User: The target is the protein with UniProt accession B1L550.

Target sequence: MRLPEELLERARDIHSEAPSHRIKLDRVGSFGLKVPVEFKGFLLLAEADVWVSLPEGRRGVDLSRQVEAIYELSNPPKDPFSLCREAAISLLEKLNYADSSGVSIRFDAPLQDGESLKYYGVEISSIASDEIINKIRVEILGMTACPCTAELIRAYKSSEIAATHTQRSLGILEVSTKAEHPDPDKLASIIERAMSSPLRTYTKRPDEGGLVIRSLSNARLAEDVVREMIHLFLEEFGHLPEDTHILAAVRSMESVHMHDIYAERSFSLDEIRKEISSH

Starting minibinder: SEFTVEAEINGVRIRIVVTVNGRAIRIVVTIEKDGKRIRFMYMIVDPEKLANYLEDIERFIKLFGVDPEEVKRLIEEVRRMIEEILERL

A model of the two together, with the target as the first chain:
């Protein structure tokens, strides 16, 4: 049933009223929207969240205008990074009572893996106020091999046999910056290069053996994987603004333990440069 | 090298500050409409991608409901000036 348009003219505008309790809200929005995006020639279904700040003197947010802001920009499908930033700006323009707006977009990014595809997790966001802060989180699985077990076996047997356990590890890079979003493929590449070996969708016996041998030859502590991720990140993205914030982390699903191993470092570019230069 | 391009289109003030240091390009766009200001930036290290970033900036400015032909002219002026600086390198 559609109500007569005349009723809209007579009804109170509930959203523009002052609330009973004049309390500012930081995020009021619509979460879990399905939006199409185009990434590297693929049409993907992404999940998006949109929000604005709500001043203490305004009772509610025009939720239909929020959803409109991102859906208008998502047809036809386009690059998720442009969509994210444009929607954040559009929200702030359309909902002029807000001091800030935000958009996040989540999707699984395809990556060529021999004859097939593999996928890694991407979540991007743009927070717009008097400036735009762009954030990206990339998560990708790889293989790690334990150097401690490798050394113990070598020392115990006094042999050249390289043996240790291998396991899946989740690598994480998260970047928050005033500049444009870093390329997620470059972030994923940094994570994979820091690990002992990439993880494949499937392998045939000759390829599977090669991955295991590579992992054994490149055994690393979780701590050293994180350090390598930071080193490689600085080489690729050291040009970003000095107040850019990074989180680098690894979670190893250890094959011989009932628990996971975790290592993490967060830093700003300014902070890490001072730390490195002091040595 | 640094240059600034300013325009007012349909009551929207646009300022674009470009800094070129070697082959790295920083572009800061400030848009002011109805007393509100928003600023965003690009840090470009691959000049081959310059056209893509300029297209992004054009789309962002158009979100403010300004004449698209005026925005296009503004962006072409910025592109020309950047290319001229890069040519001297």

All structures and binding effects here are computational predictions, not experimental measurements. Is predicted binding preserved, improved or reduced following F to Y at binder position 60?

Expert: Greatly reduced. In the starting design, F60 on the binder's first helix rests against target R85, E86 and I89. With tyrosine, the binder has no reliable placement, perhaps because this patch cannot accommodate the added hydroxyl. The starting design remains the incumbent.

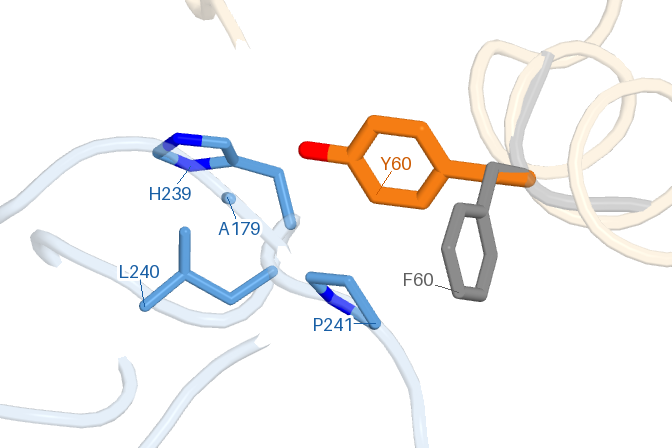
F to Y at position 60, with the old side chain gray, the new one orange, and target A179, H239, L240 and P241 blue. The close-ups each come from a single predicted structure, whose polar contacts are dashed; only those that persist from model to model count as bonds in the text.

User: Describe the change in predicted affinity from F to I at position 60.

Expert: It rises sharply, and this candidate becomes the incumbent. I60 keeps the contact with target I89 but leaves R85 and E86, while binder D56 loses its hydrogen bond to target S82. A smaller aliphatic side chain seems to fit here better than either aromatic ring.

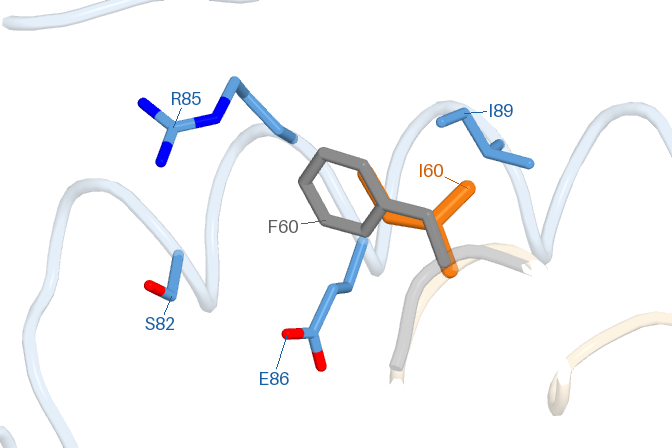
F to I at position 60, with target S82, R85, E86 and I89.

User: Characterise the expected effect on binding of R to Q at position 39.

Expert: Strongly unfavourable, so the incumbent stays. R39, on the binder's fourth strand, pairs its backbone with those of target D130 and I132, whereas the candidate has no convincing bound arrangement. Glutamine has the same backbone groups, so those hydrogen bonds do not explain the loss.

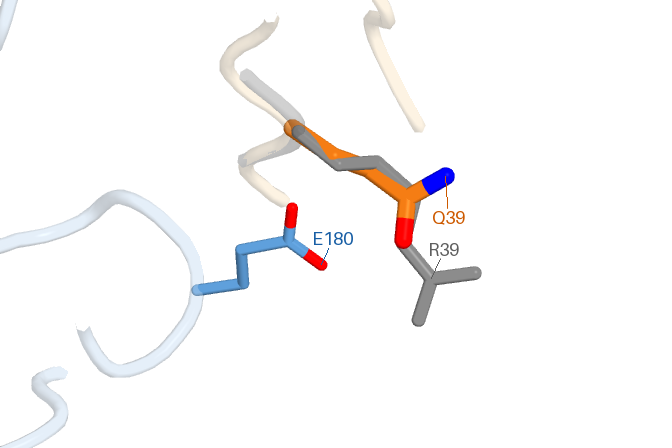
R to Q at position 39, with target E180.

User: Is modelled binding preserved, improved or reduced following M to H at position 43 and V to T at position 45?

Expert: Reduced, and neither is kept. Binder M43 lies against target A179, H239 and P241. Histidine retains A179, P241 and the backbone hydrogen bond to E180, but trades packing against H239 for a hydrogen bond to its backbone. In the adjoining binder loop, T45 touches H239 as valine does. This patch may prefer nonpolar partners, though the two substitutions cannot be separated.

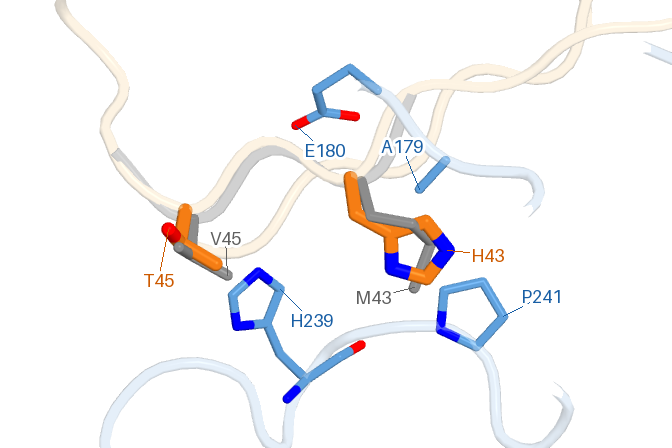
M to H at position 43 and V to T at position 45, with target A179, E180, H239 and P241.

User: How does predicted affinity change with I to M at position 38?

Expert: It falls steeply, and the incumbent stands. I38, on the fourth strand, nestles against target I89 and I132, but with methionine the complex is uncertain. A branched, strand-favouring side chain may fill this hydrophobic site better than a longer, flexible one.

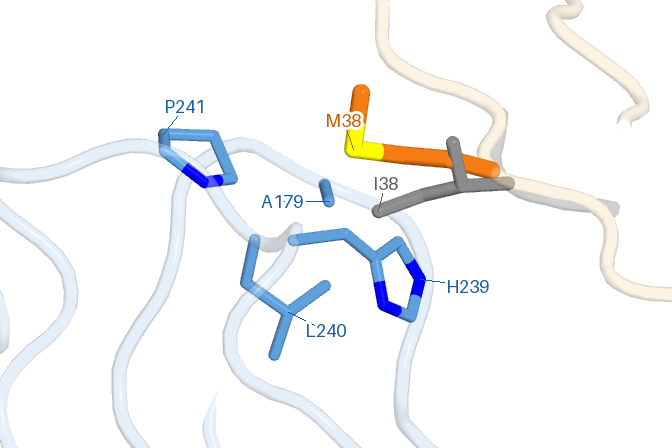
I to M at position 38, with target A179, H239, L240 and P241.

User: Characterise the effect of M to V at position 43 with D to E at position 56.

Expert: Favourable: predicted binding improves, and both enter the incumbent. V43 gives up target P241 but keeps A179, H239 and the backbone hydrogen bond to E180. On the helix, E56 retains aspartate's salt bridge to target R85, adds a hydrogen bond to S82, and lies against S82 and the like-charged E86. Binder R59 loses its bond to S82, and binder L63 leaves target E86 and I89. Glutamate's reach or valine's strand preference could account for the gain.

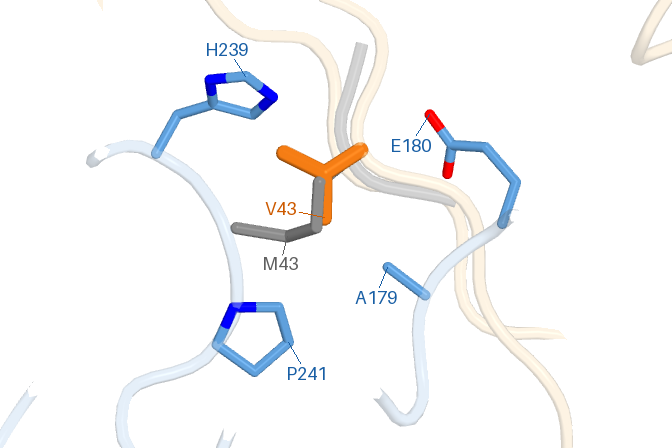
M to V at position 43, with target A179, E180, H239 and P241.

User: Is predicted binding preserved, improved or reduced following R to F at position 26 and L to R at position 63?

Expert: Roughly preserved, so the incumbent is unchanged. On the third strand, position 26 only grazes target H239 with either residue. On the helix, R63 exchanges leucine's contact with target S90 for L73 and a salt bridge to E86, but approaches the positive K78. Binder R59 stops packing against E86, and binder M41 shifts from target A179 to P241. The gains and costs may cancel.

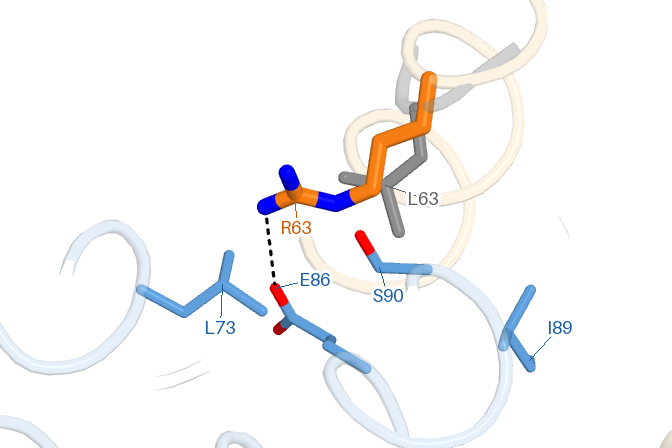
L to R at position 63, with target L73, E86, I89 and S90.

User: Describe the change in predicted affinity from K to Q at position 36 with V to N at position 43.

Expert: It falls, and both are dropped. On the fourth strand, K36 hydrogen-bonds to the target backbone at N96; glutamine bonds at L92 instead, which binder I38 now touches too. N43 keeps the backbone bond to target E180 but replaces packing against A179 and H239 with a bond to the H239 backbone. Lost nonpolar contact or lost charge could be responsible.

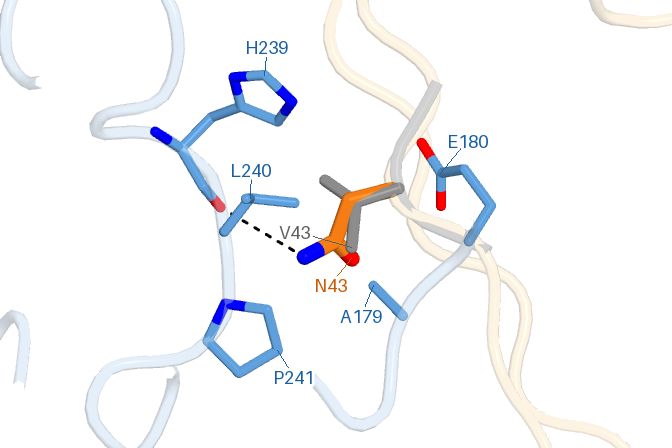
V to N at position 43, with target A179, E180, H239 and P241.

User: What is the expected effect on binding of M to T at position 41 with V to M at position 43?

Expert: Very unfavourable, and the incumbent holds. Binder M41 covers target K178 and A179, and V43 meets A179 and H239, while the candidate cannot be placed with confidence. Earlier incumbents tolerate M43, so I suspect threonine is too short or polar for position 41, though that is not isolated.

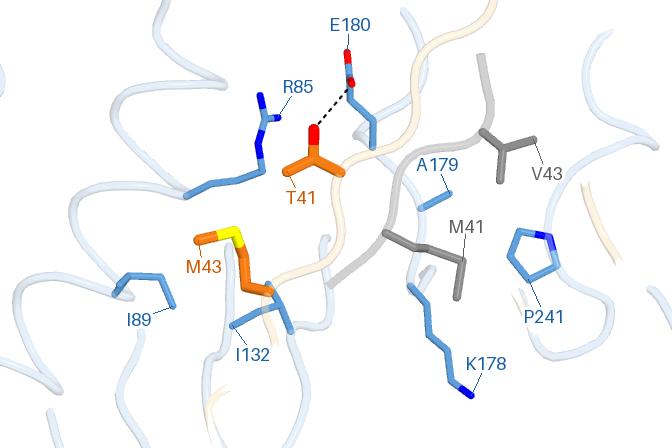
M to T at position 41 and V to M at position 43, with target K178, A179, E180 and P241.

User: Is computed binding preserved, improved or reduced following K to Q at position 33 and V to M at position 43?

Expert: Much reduced, so neither carries forward. K33, on the third strand, forms a salt bridge with target E93, and V43 sits against A179 and H239. No dependable complex emerges for this candidate. Neutral glutamine cannot supply that ion pair, a plausible cause, although methionine may contribute.

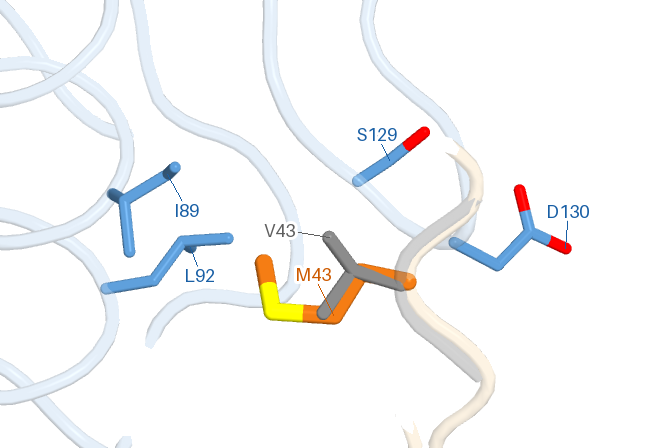
V to M at position 43, with target I89, L92, S129 and D130.

User: How does predicted affinity respond to A to E at position 24 with K to R at position 36?

Expert: It rises, making this candidate the incumbent. Where lysine bonds to the target backbone at N96, R36 reaches it at L92, N96 and A98 and also leans on L92. On the third strand, A24 has no steady contact and E24 merely brushes target H239. Binder M41 moves from target A179 to P241. Arginine's broad, hydrogen-donating tip is a plausible explanation, but neither substitution appears alone.

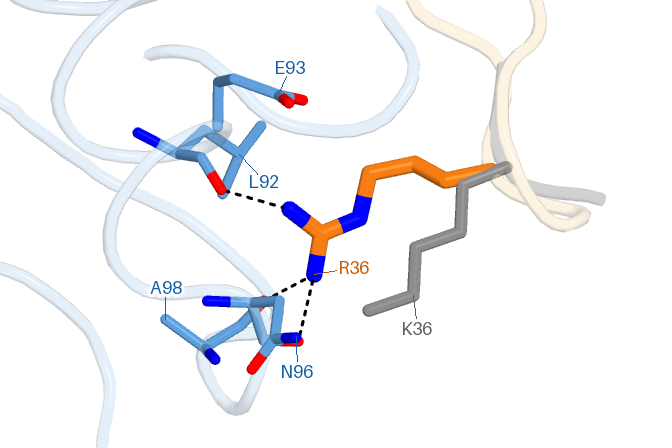
K to R at position 36, with target L92, E93, N96 and A98.

User: Characterise the effect of R to N at position 39 with Y to N at position 42.

Expert: Unfavourable: predicted binding suffers badly, and the incumbent remains. Binder R39 pairs with the target backbone at D130 and I132, and Y42 rests on E180. With both replaced, the binding mode is unresolved. Asparagine favours strands poorly and lacks tyrosine's broad surface, so both pairing and packing might weaken.

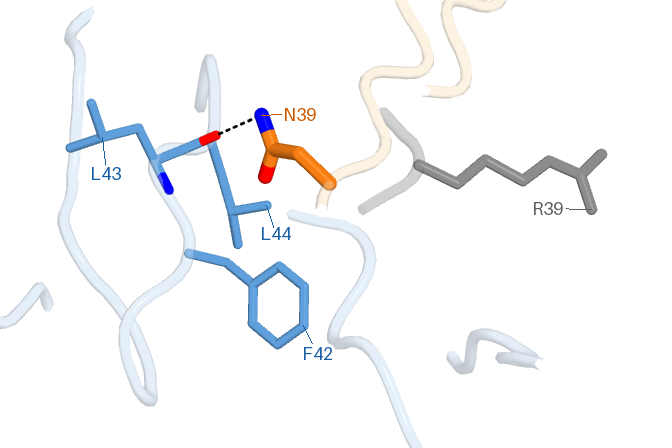
R to N at position 39, with target F42, L43 and L44.

User: Is modelled binding preserved, improved or reduced following R to Y at position 37 and R to S at position 59?

Expert: Sharply reduced, and both are set aside. R37 on the fourth strand only skims target S129 and D130, while R59 on the helix lies against target E86 and forms a salt bridge with it, despite nearby K78. The candidate's position on the target is uncertain. Losing that bridge may matter, but the tyrosine could also be responsible.

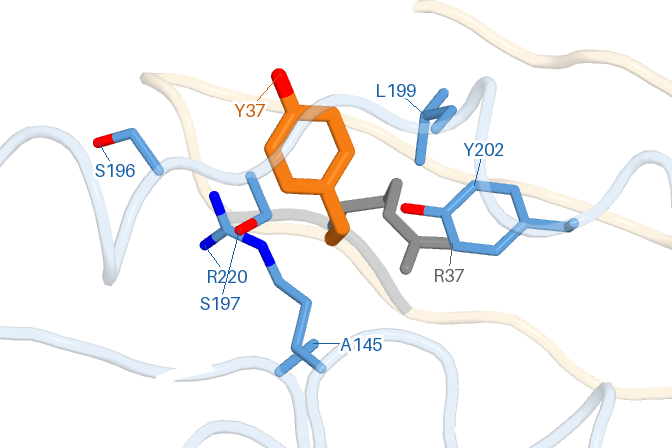
R to Y at position 37, with target S196, S197, L199 and Y202.

User: Describe the change in predicted affinity from E to K at position 56.

Expert: It drops heavily, so the incumbent keeps E56. Glutamate hydrogen-bonds to target S82 and pairs with R85, whereas lysine yields no well-defined interface. Repulsion from R85 probably outweighs any attraction to neighbouring E86.

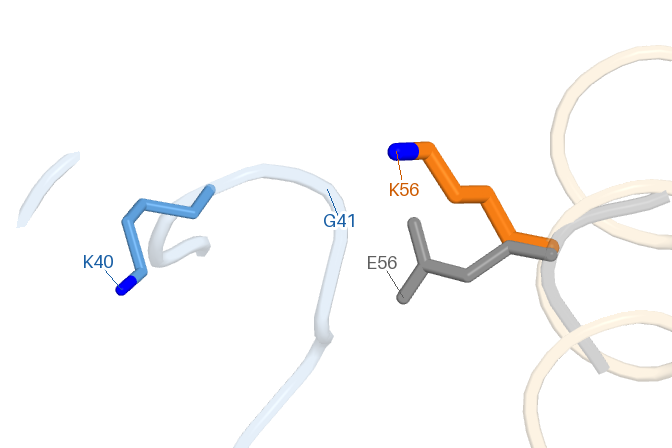
E to K at position 56, with target K40 and G41.

User: Which design comes out best overall?

Expert: The current incumbent, which has a confidently modelled interface and is predicted to bind far better than the start. It carries A to E at position 24, K to R at position 36, M to V at position 43, D to E at position 56 and F to I at position 60.

Final sequence: SEFTVEAEINGVRIRIVVTVNGREIRIVVTIEKDGRRIRFMYVIVDPEKLANYLEEIERIIKLFGVDPEEVKRLIEEVRRMIEEILERL

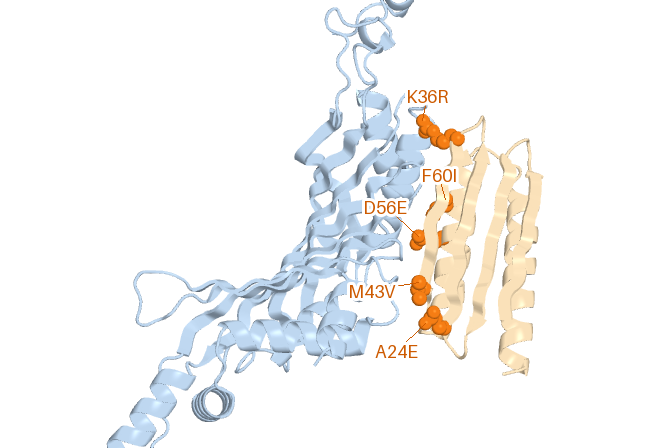
The whole final complex, with the target pale blue, the binder pale orange and side chains that differ from the start as orange spheres.

User: What does this target want from a binder?

Expert: The predictions favour a fourth strand that hydrogen-bonds through its backbone to target D130, I132 and E180, supported by hydrophobic side chains. Binder I38 and F40 meet the surface formed by target I89, L92 and I132, while binder M41, Y42, V43 and V45 cover target K178 to E180, H239 and P241. Arginine is preferred at position 39, and appears to suit position 36, where it bonds to the target's backbone.

On the helix, the predictions favour a compact aliphatic residue at position 60, joining binder F64 against target I89. Complementary charges surround this packing: an acid at position 56 for target R85, and bases at position 59 for E86 and at strand position 33 for E93. Positions 26 and 63 look more tolerant.

The clearest things to avoid are tyrosine at 60, methionine at 38, glutamine at 39 and lysine at 56. Polar replacements at 41 to 43 and loss of the charge at 33 or 59 also look unfavourable, though that evidence comes only from paired substitutions.